The target was a bacterial protein containing a NifU C-terminal domain, from the NIF system of iron-sulfur cluster assembly. Its binding site lay mostly on helices and mixed nonpolar surface with charged side chains.

Target sequence: MDSKEKTIELIEQALETVRPYLHADGGDVKFVELTDDMTVKLELQGSCQSCPMSAMTFRAGLEESIRKAVPYVNKVVSSNVPELA

The starting design was a 94-residue minibinder: SAAERRARTLRRLLRVPHPSPEQALRLFRAFADAARSAAAMIRRMKRGEGDSRGEIELLKPYIRSAYRILRRAFKGSPFLAPMVRRSHDDVMNQ

Backbone model:
């Protein structure tokens, strides 16, 4: 298993660890890809009609979970979430 | 130093005692980065790999102040509330 494959495995484990909390807020997440410059691309999924949290807040929490597991990650981005200005 | 930069960022963001959701998110990111850095320094010191006590003590007041704001801002989130508490406790409850 090469270094990139190992890094992906760690990212997916981090996502699984927080997925129950994400589900409690009506959300979910899919890992899309890890680029060569160590950018983690995610896709946020689902929403809770009674959940007031914005997608940007979910992405920030997911970023923290990933950075705790993989400190050398460059960026964490989502294709369907606006970036903070 | 990196610890001084993180402290400066938190001090600036803490000037807003009642942050908007966007400001709270910025504070959360800076808080999480500082707490992760401080916790890593604590772990290295426990392994005998250097002495970062000065840097840790510089960051702690800012981490504590940010925590007080963020626990209110995210108290209704099953996702973020435990993250904020765990990050704070990893630094303060050593």
């Amino acid at each position: 298993m090469d270094s990139k494959e190992k890094t992906i495995e760690l990212i997916e484990q981090a996502l699984e660890t927080v997925r129950p909390y994400l589900h409690a807020d009506g959300g979910d997440v899919k890992f899309v890809e890890l680029t060569d410059d160590m950018t983690v691309k995610l896709e946020l999924q689902g929403s809770c009609q009674s959940c007031p949290m914005s997608a940007m807040t979910f992405r920030a929490g997911l970023e923290e979970s990933i950075r705790k597991a993989v400190p050398y990650v460059n960026k964490v981005v989502s294709s369907n979430v606006p970036e903070l200005a | 130093s990196a610890a001084e930069r993180r402290a400066r960022t938190l001090r600036r963001l803490l000037r807003v005692p009642h942050p908007s959701p966007e400001q709270a998110l910025r504070l959360f990111r800076a808080f999480a980065d500082a707490a992760r850095s401080a916790a890593a320094m604590i772990r290295r010191m426990k392994r005998g790999e250097g002495d970062s006590r000065g840097e840790i003590e510089l960051l702690k007041p800012y981490i504590r102040s940010a925590y007080r704001i963020l626990r209110r801002a995210f108290k209704g989130s099953p996702f973020l509330a435990p993250m904020v508490r765990r990050s704070h406790d990893d630094v303060m409850n050593q």

Nothing here was measured experimentally; all structures and binding effects were computational predictions.

At the start, the binder's second helix ran along target residues from M56 to K68 and also reached target L84. Its fourth helix and the preceding loop met target Y21, D25, F58 and their neighbors. Each step edited the best design so far.

The first step, A32->Y, was predicted to bind far worse than the start. Binder A32, in the second helix, had rested against target E64, and with tyrosine there no reliable bound arrangement emerged. The ring was probably too large for the space.

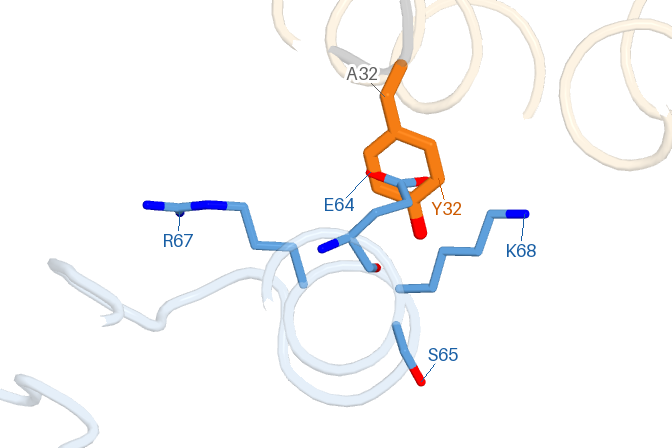
A32->Y overlaid on the earlier pose, with the old side chain gray, the new one orange, and target E64, S65, R67 and K68 blue. Here and below, any dashes link polar atoms that lie close in one sampled model; a bond that most other predictions lack is treated as absent in the text.

E22->W seemed to hurt predicted binding severely. Binder E22, early in the second helix, had touched target L84. Tryptophan can pair well with leucine, but this variant could not be placed confidently, so contacts offered no explanation.

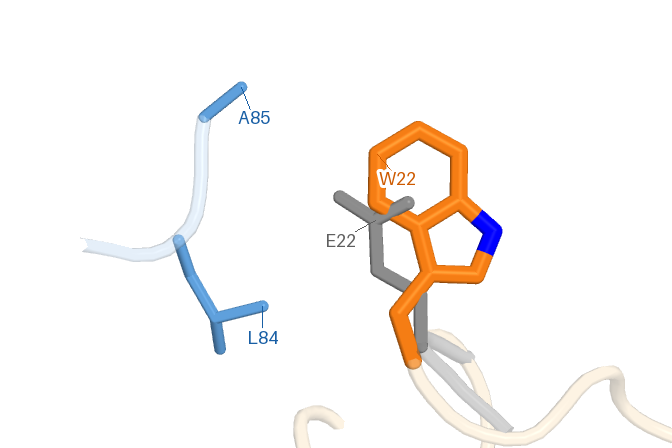
E22->W overlaid on the earlier pose, beside target L84 and A85.

Under R36->L, the modelled interface became much weaker. Binder R36, further along that helix, had formed a salt bridge with target E64 and lain against R67 and K68, despite their like charge. Leucine gave no dependable pose, plausibly because it could not make the bridge.

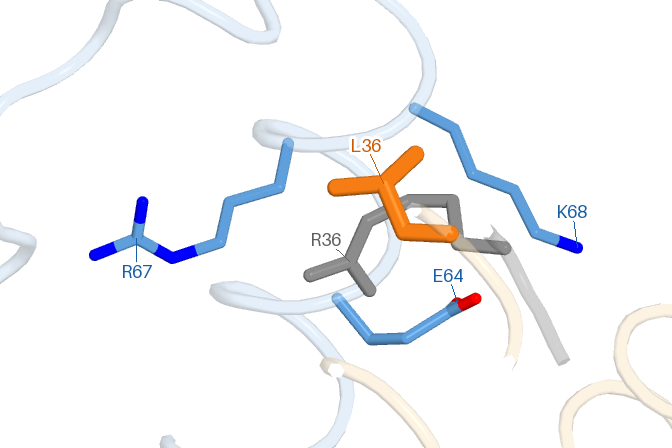
R36->L with target E64, R67 and K68.

The variant combining E22->W, F28->H and R36->D was expected to be far less able to bind. It altered the binder's contact with target L84, its ring over A60, G61 and E64, and its salt bridge to E64. No convincing complex resulted, and the share of each edit was unclear, although E22->W had been damaging alone.

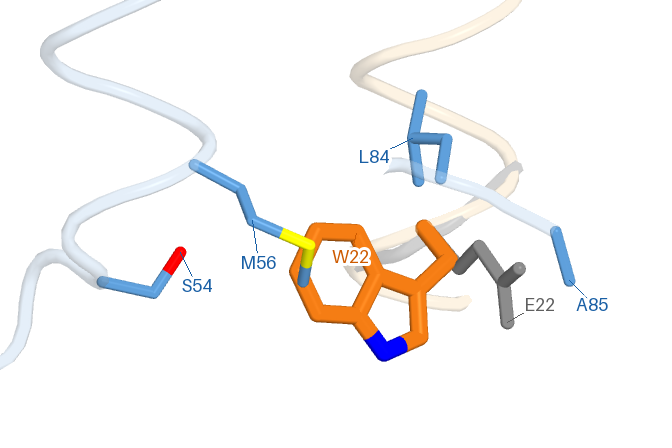
E22->W overlaid on the earlier pose, near target S54, M56, L84 and A85.

With R36->K in place, the binder fell far below the start in predicted binding. Lysine kept the positive charge, yet the binder's placement became uncertain. Charge alone therefore seemed insufficient: pairing with target E64 may have needed arginine's reach and its flat, hydrogen-bonding guanidinium group.

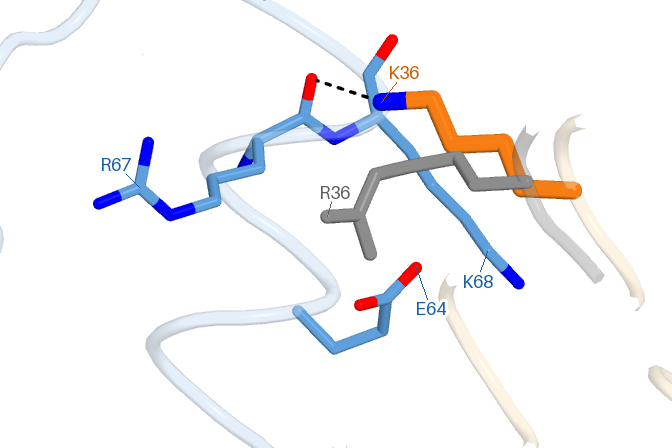
R36->K with target E64, R67 and K68.

Versus the start, still the best design so far, F74->Q was predicted to bind better and was carried forward. Neither side chain at this third-helix position touched the target consistently. Elsewhere, binder P78 lost packing with target D25, and binder F79 with target L22 and L62. These changes did not explain the gain.

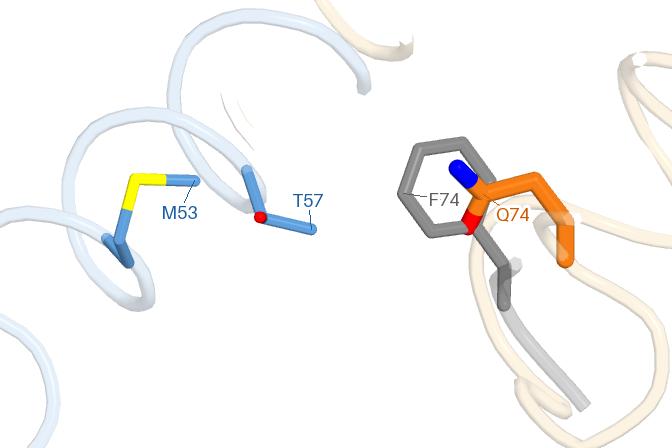
F74->Q with target M53 and T57.

L25->F appeared to cost a great deal of computed affinity. Binder L25, in the second helix, had sat against target M56 and T57; phenylalanine kept M56 but traded T57 for A60 and L84. Contacts also formed elsewhere, including a hydrogen bond from binder S77 to target D25. The rigid ring may have fitted less well than leucine, a reminder that added contacts need not mean improvement.

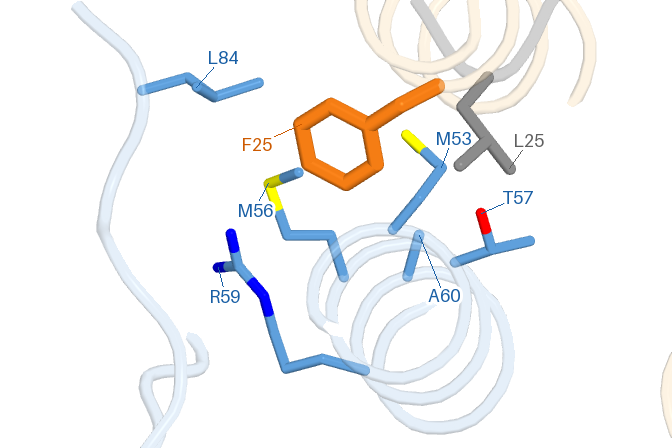
L25->F among target M53, M56, T57, R59, A60 and L84.

Under F28->M, P78->A and L80->M together, the predicted interface became weaker. Binder M28 kept target A60 but lost E64. In the fourth helix, A78 made a backbone hydrogen bond to target D25, and M80 touched target G61 as well as T57. Binder D90 lost a salt bridge with target K68. This step alone could not assign the loss to any edit.

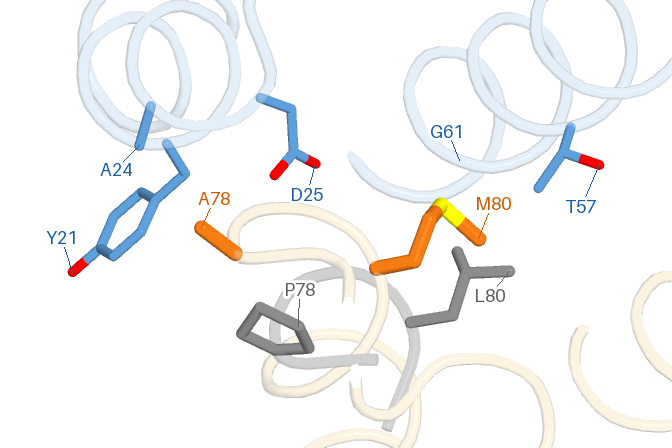
L80->M and P78->A with target Y21, A24, D25, T57 and G61.

The R36->D variant was predicted to be much less able to bind. It replaced the binder's salt-bridging arginine with a short acid near target E64, and no trustworthy pose was found. Repulsion may have compounded the loss of arginine.

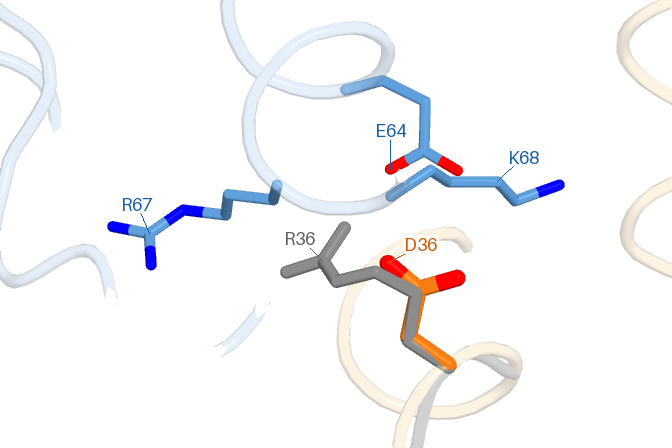
R36->D overlaid on the earlier pose, near target E64, R67 and K68.

With L80->F in place, the binder was computed to underperform the best design so far. The new ring kept target T57 and added F58, while binder F28 shifted from target E64 to G61. The extra bulk may have changed how the binder sat.

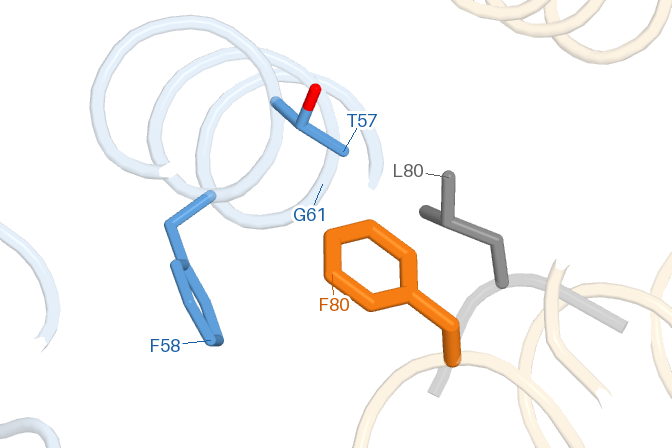
L80->F with target T57, F58 and G61.

Versus the best design so far, P78->A alone was predicted to bind better, and it was kept alongside Q74. Proline, at the start of the binder's fourth helix, had only grazed target Y21. Alanine made a backbone hydrogen bond to target D25, and binder S77 also bonded to D25, although binder D90 lost its bridge to target K68. Proline lacks a backbone NH, so supplying one probably helped the helix end hold the acid. In hindsight, the eighth step's loss seemed to involve its methionine edits.

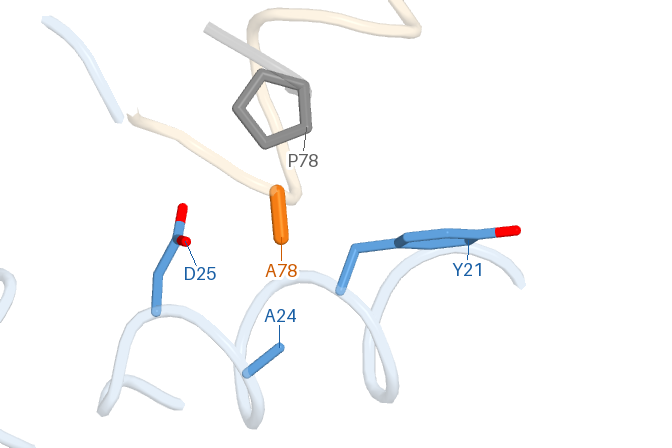
P78->A with target Y21, A24 and D25.

L80->M seemed not to matter for predicted binding and was not retained at this step. Binder L80 now touched target T57 and F58, whereas methionine touched T57 and G61. Either medium-sized nonpolar side chain apparently served. That made F28->M the likelier liability in the eighth step, though it was never isolated.

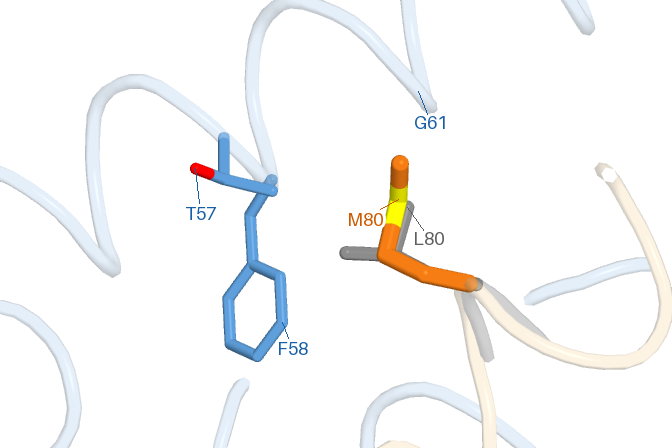
L80->M with target T57, F58 and G61.

Under Q74->F, L80->M and P82->F, the modelled interface became stronger, and all three edits were carried forward. The restored binder F74 rested on target T57, which glutamine had only brushed, and binder M80 kept leucine's contacts with T57 and F58. In the fourth helix, P82 had by then no steady partner, whereas F82 lay against target V18 and Y21. Binder M83 also gained target S65, while binder S87 lost its hydrogen bond to target K68. Covering the nonpolar V18 and Y21 patch was a plausible benefit, but no edit could take sole credit.

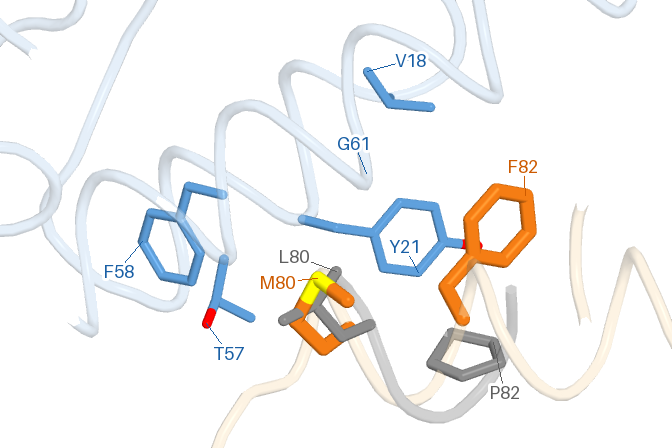
L80->M and P82->F with target V18, Y21, T57, F58 and G61.

The F82->H variant was expected to bind about as well as this new best design. Histidine lost target V18 but stayed against Y21 and hydrogen-bonded to it, so a polar bond may have offset the lost packing. The binder kept F82.

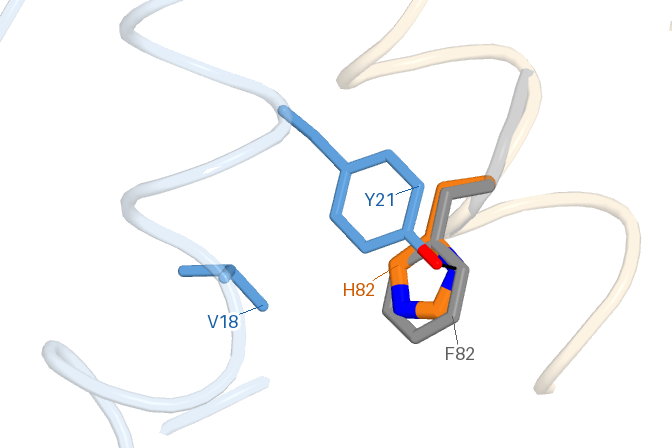
F82->H with target V18 and Y21.

With R29->I, A32->S and F82->H in place, the binder roughly matched the best design so far in predicted binding, and the edits were not kept. In the second helix, I29 gave up arginine's salt bridge with target E63, but also its closeness to the positive R59, effects that may have cancelled. Binder S32 still fitted against target E64, consistent with a preference for small side chains there. Binder H82 again bonded to target Y21.

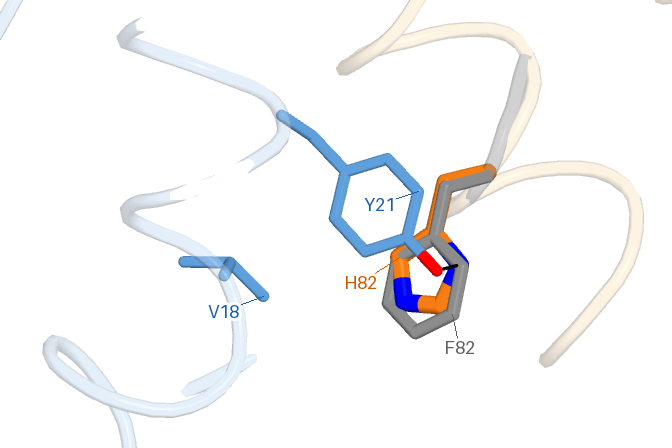
F82->H beside target V18 and Y21.

Versus the best design so far, F28->Y was computed to bind about equally well. The binder's ring stayed over target A60 and G61 and also reached E64. The added hydroxyl seemed tolerated without benefit, and F28 stayed.

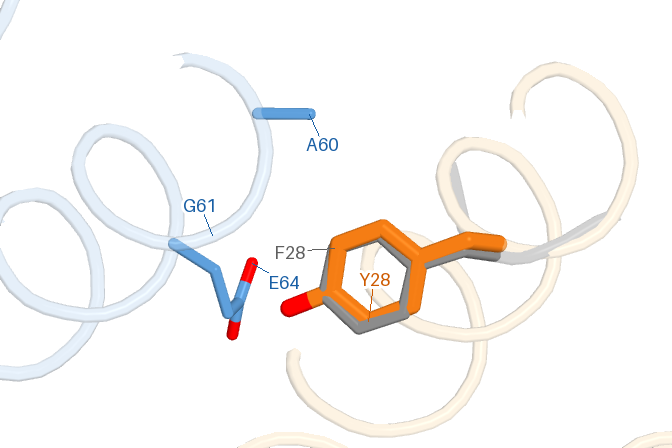
F28->Y with target A60, G61 and E64.

Together, R36->E, S77->T and A78->R seemed to hurt predicted binding. Binder E36 faced target E64 with a like charge instead of a salt bridge. In the binder's loop, T77 lost serine's hydrogen bond to target D25, while neighboring R78 kept the backbone bond and touched target A24. Either lost interaction could have contributed, but their effects were not separated.

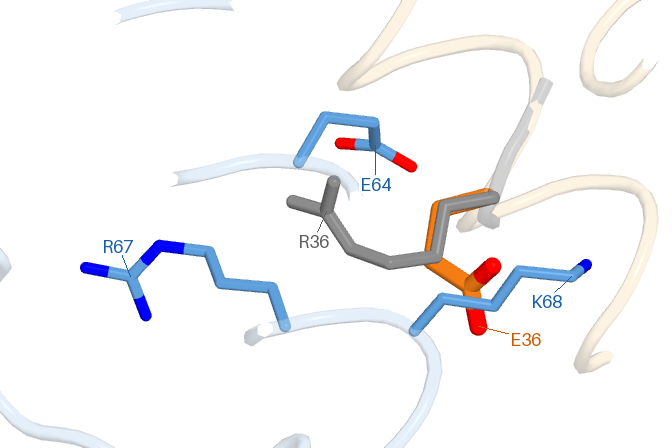
R36->E with target E64, R67 and K68.

The best design overall came from the thirteenth step and was predicted to bind far better than the start. With position 74 back to phenylalanine, it differed from the start by P78->A, L80->M and P82->F.

Final sequence: SAAERRARTLRRLLRVPHPSPEQALRLFRAFADAARSAAAMIRRMKRGEGDSRGEIELLKPYIRSAYRILRRAFKGSAFMAFMVRRSHDDVMNQ

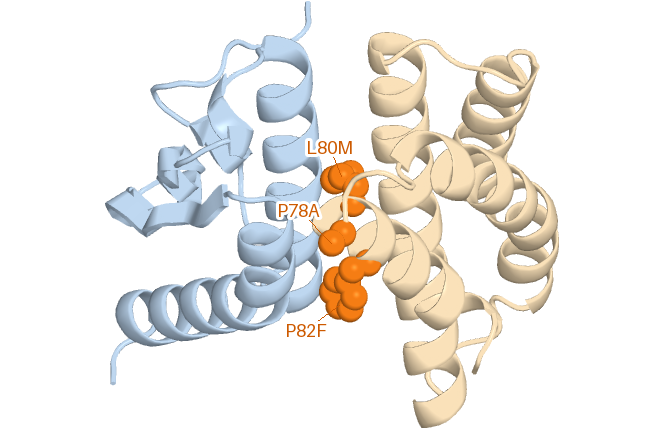
The whole final complex, with the target pale blue, the binder pale orange, and side chains that differ from the start as orange spheres.

Against this target, the predictions favored an interface carried mainly by two binder helices. On the second helix, they favored leucine at 25 against target M56, phenylalanine or tyrosine at 28 over target A60 and G61, a small residue at 32, and arginine at 36 for target E64. Around the start of the fourth helix, they favored serine at 77 and free backbone NH groups at 78 and 79 to hold target D25. Nonpolar packing completed the preferred interface: binder F79 among target V18, Y21, L22, F58 and L62, leucine or methionine at 80, and phenylalanine or histidine at 82 against target Y21.

The predictions disfavored tryptophan at binder position 22, phenylalanine at 25 or 80, tyrosine at 32 and proline at 78. They also disfavored every variant that replaced binder R36, even with lysine.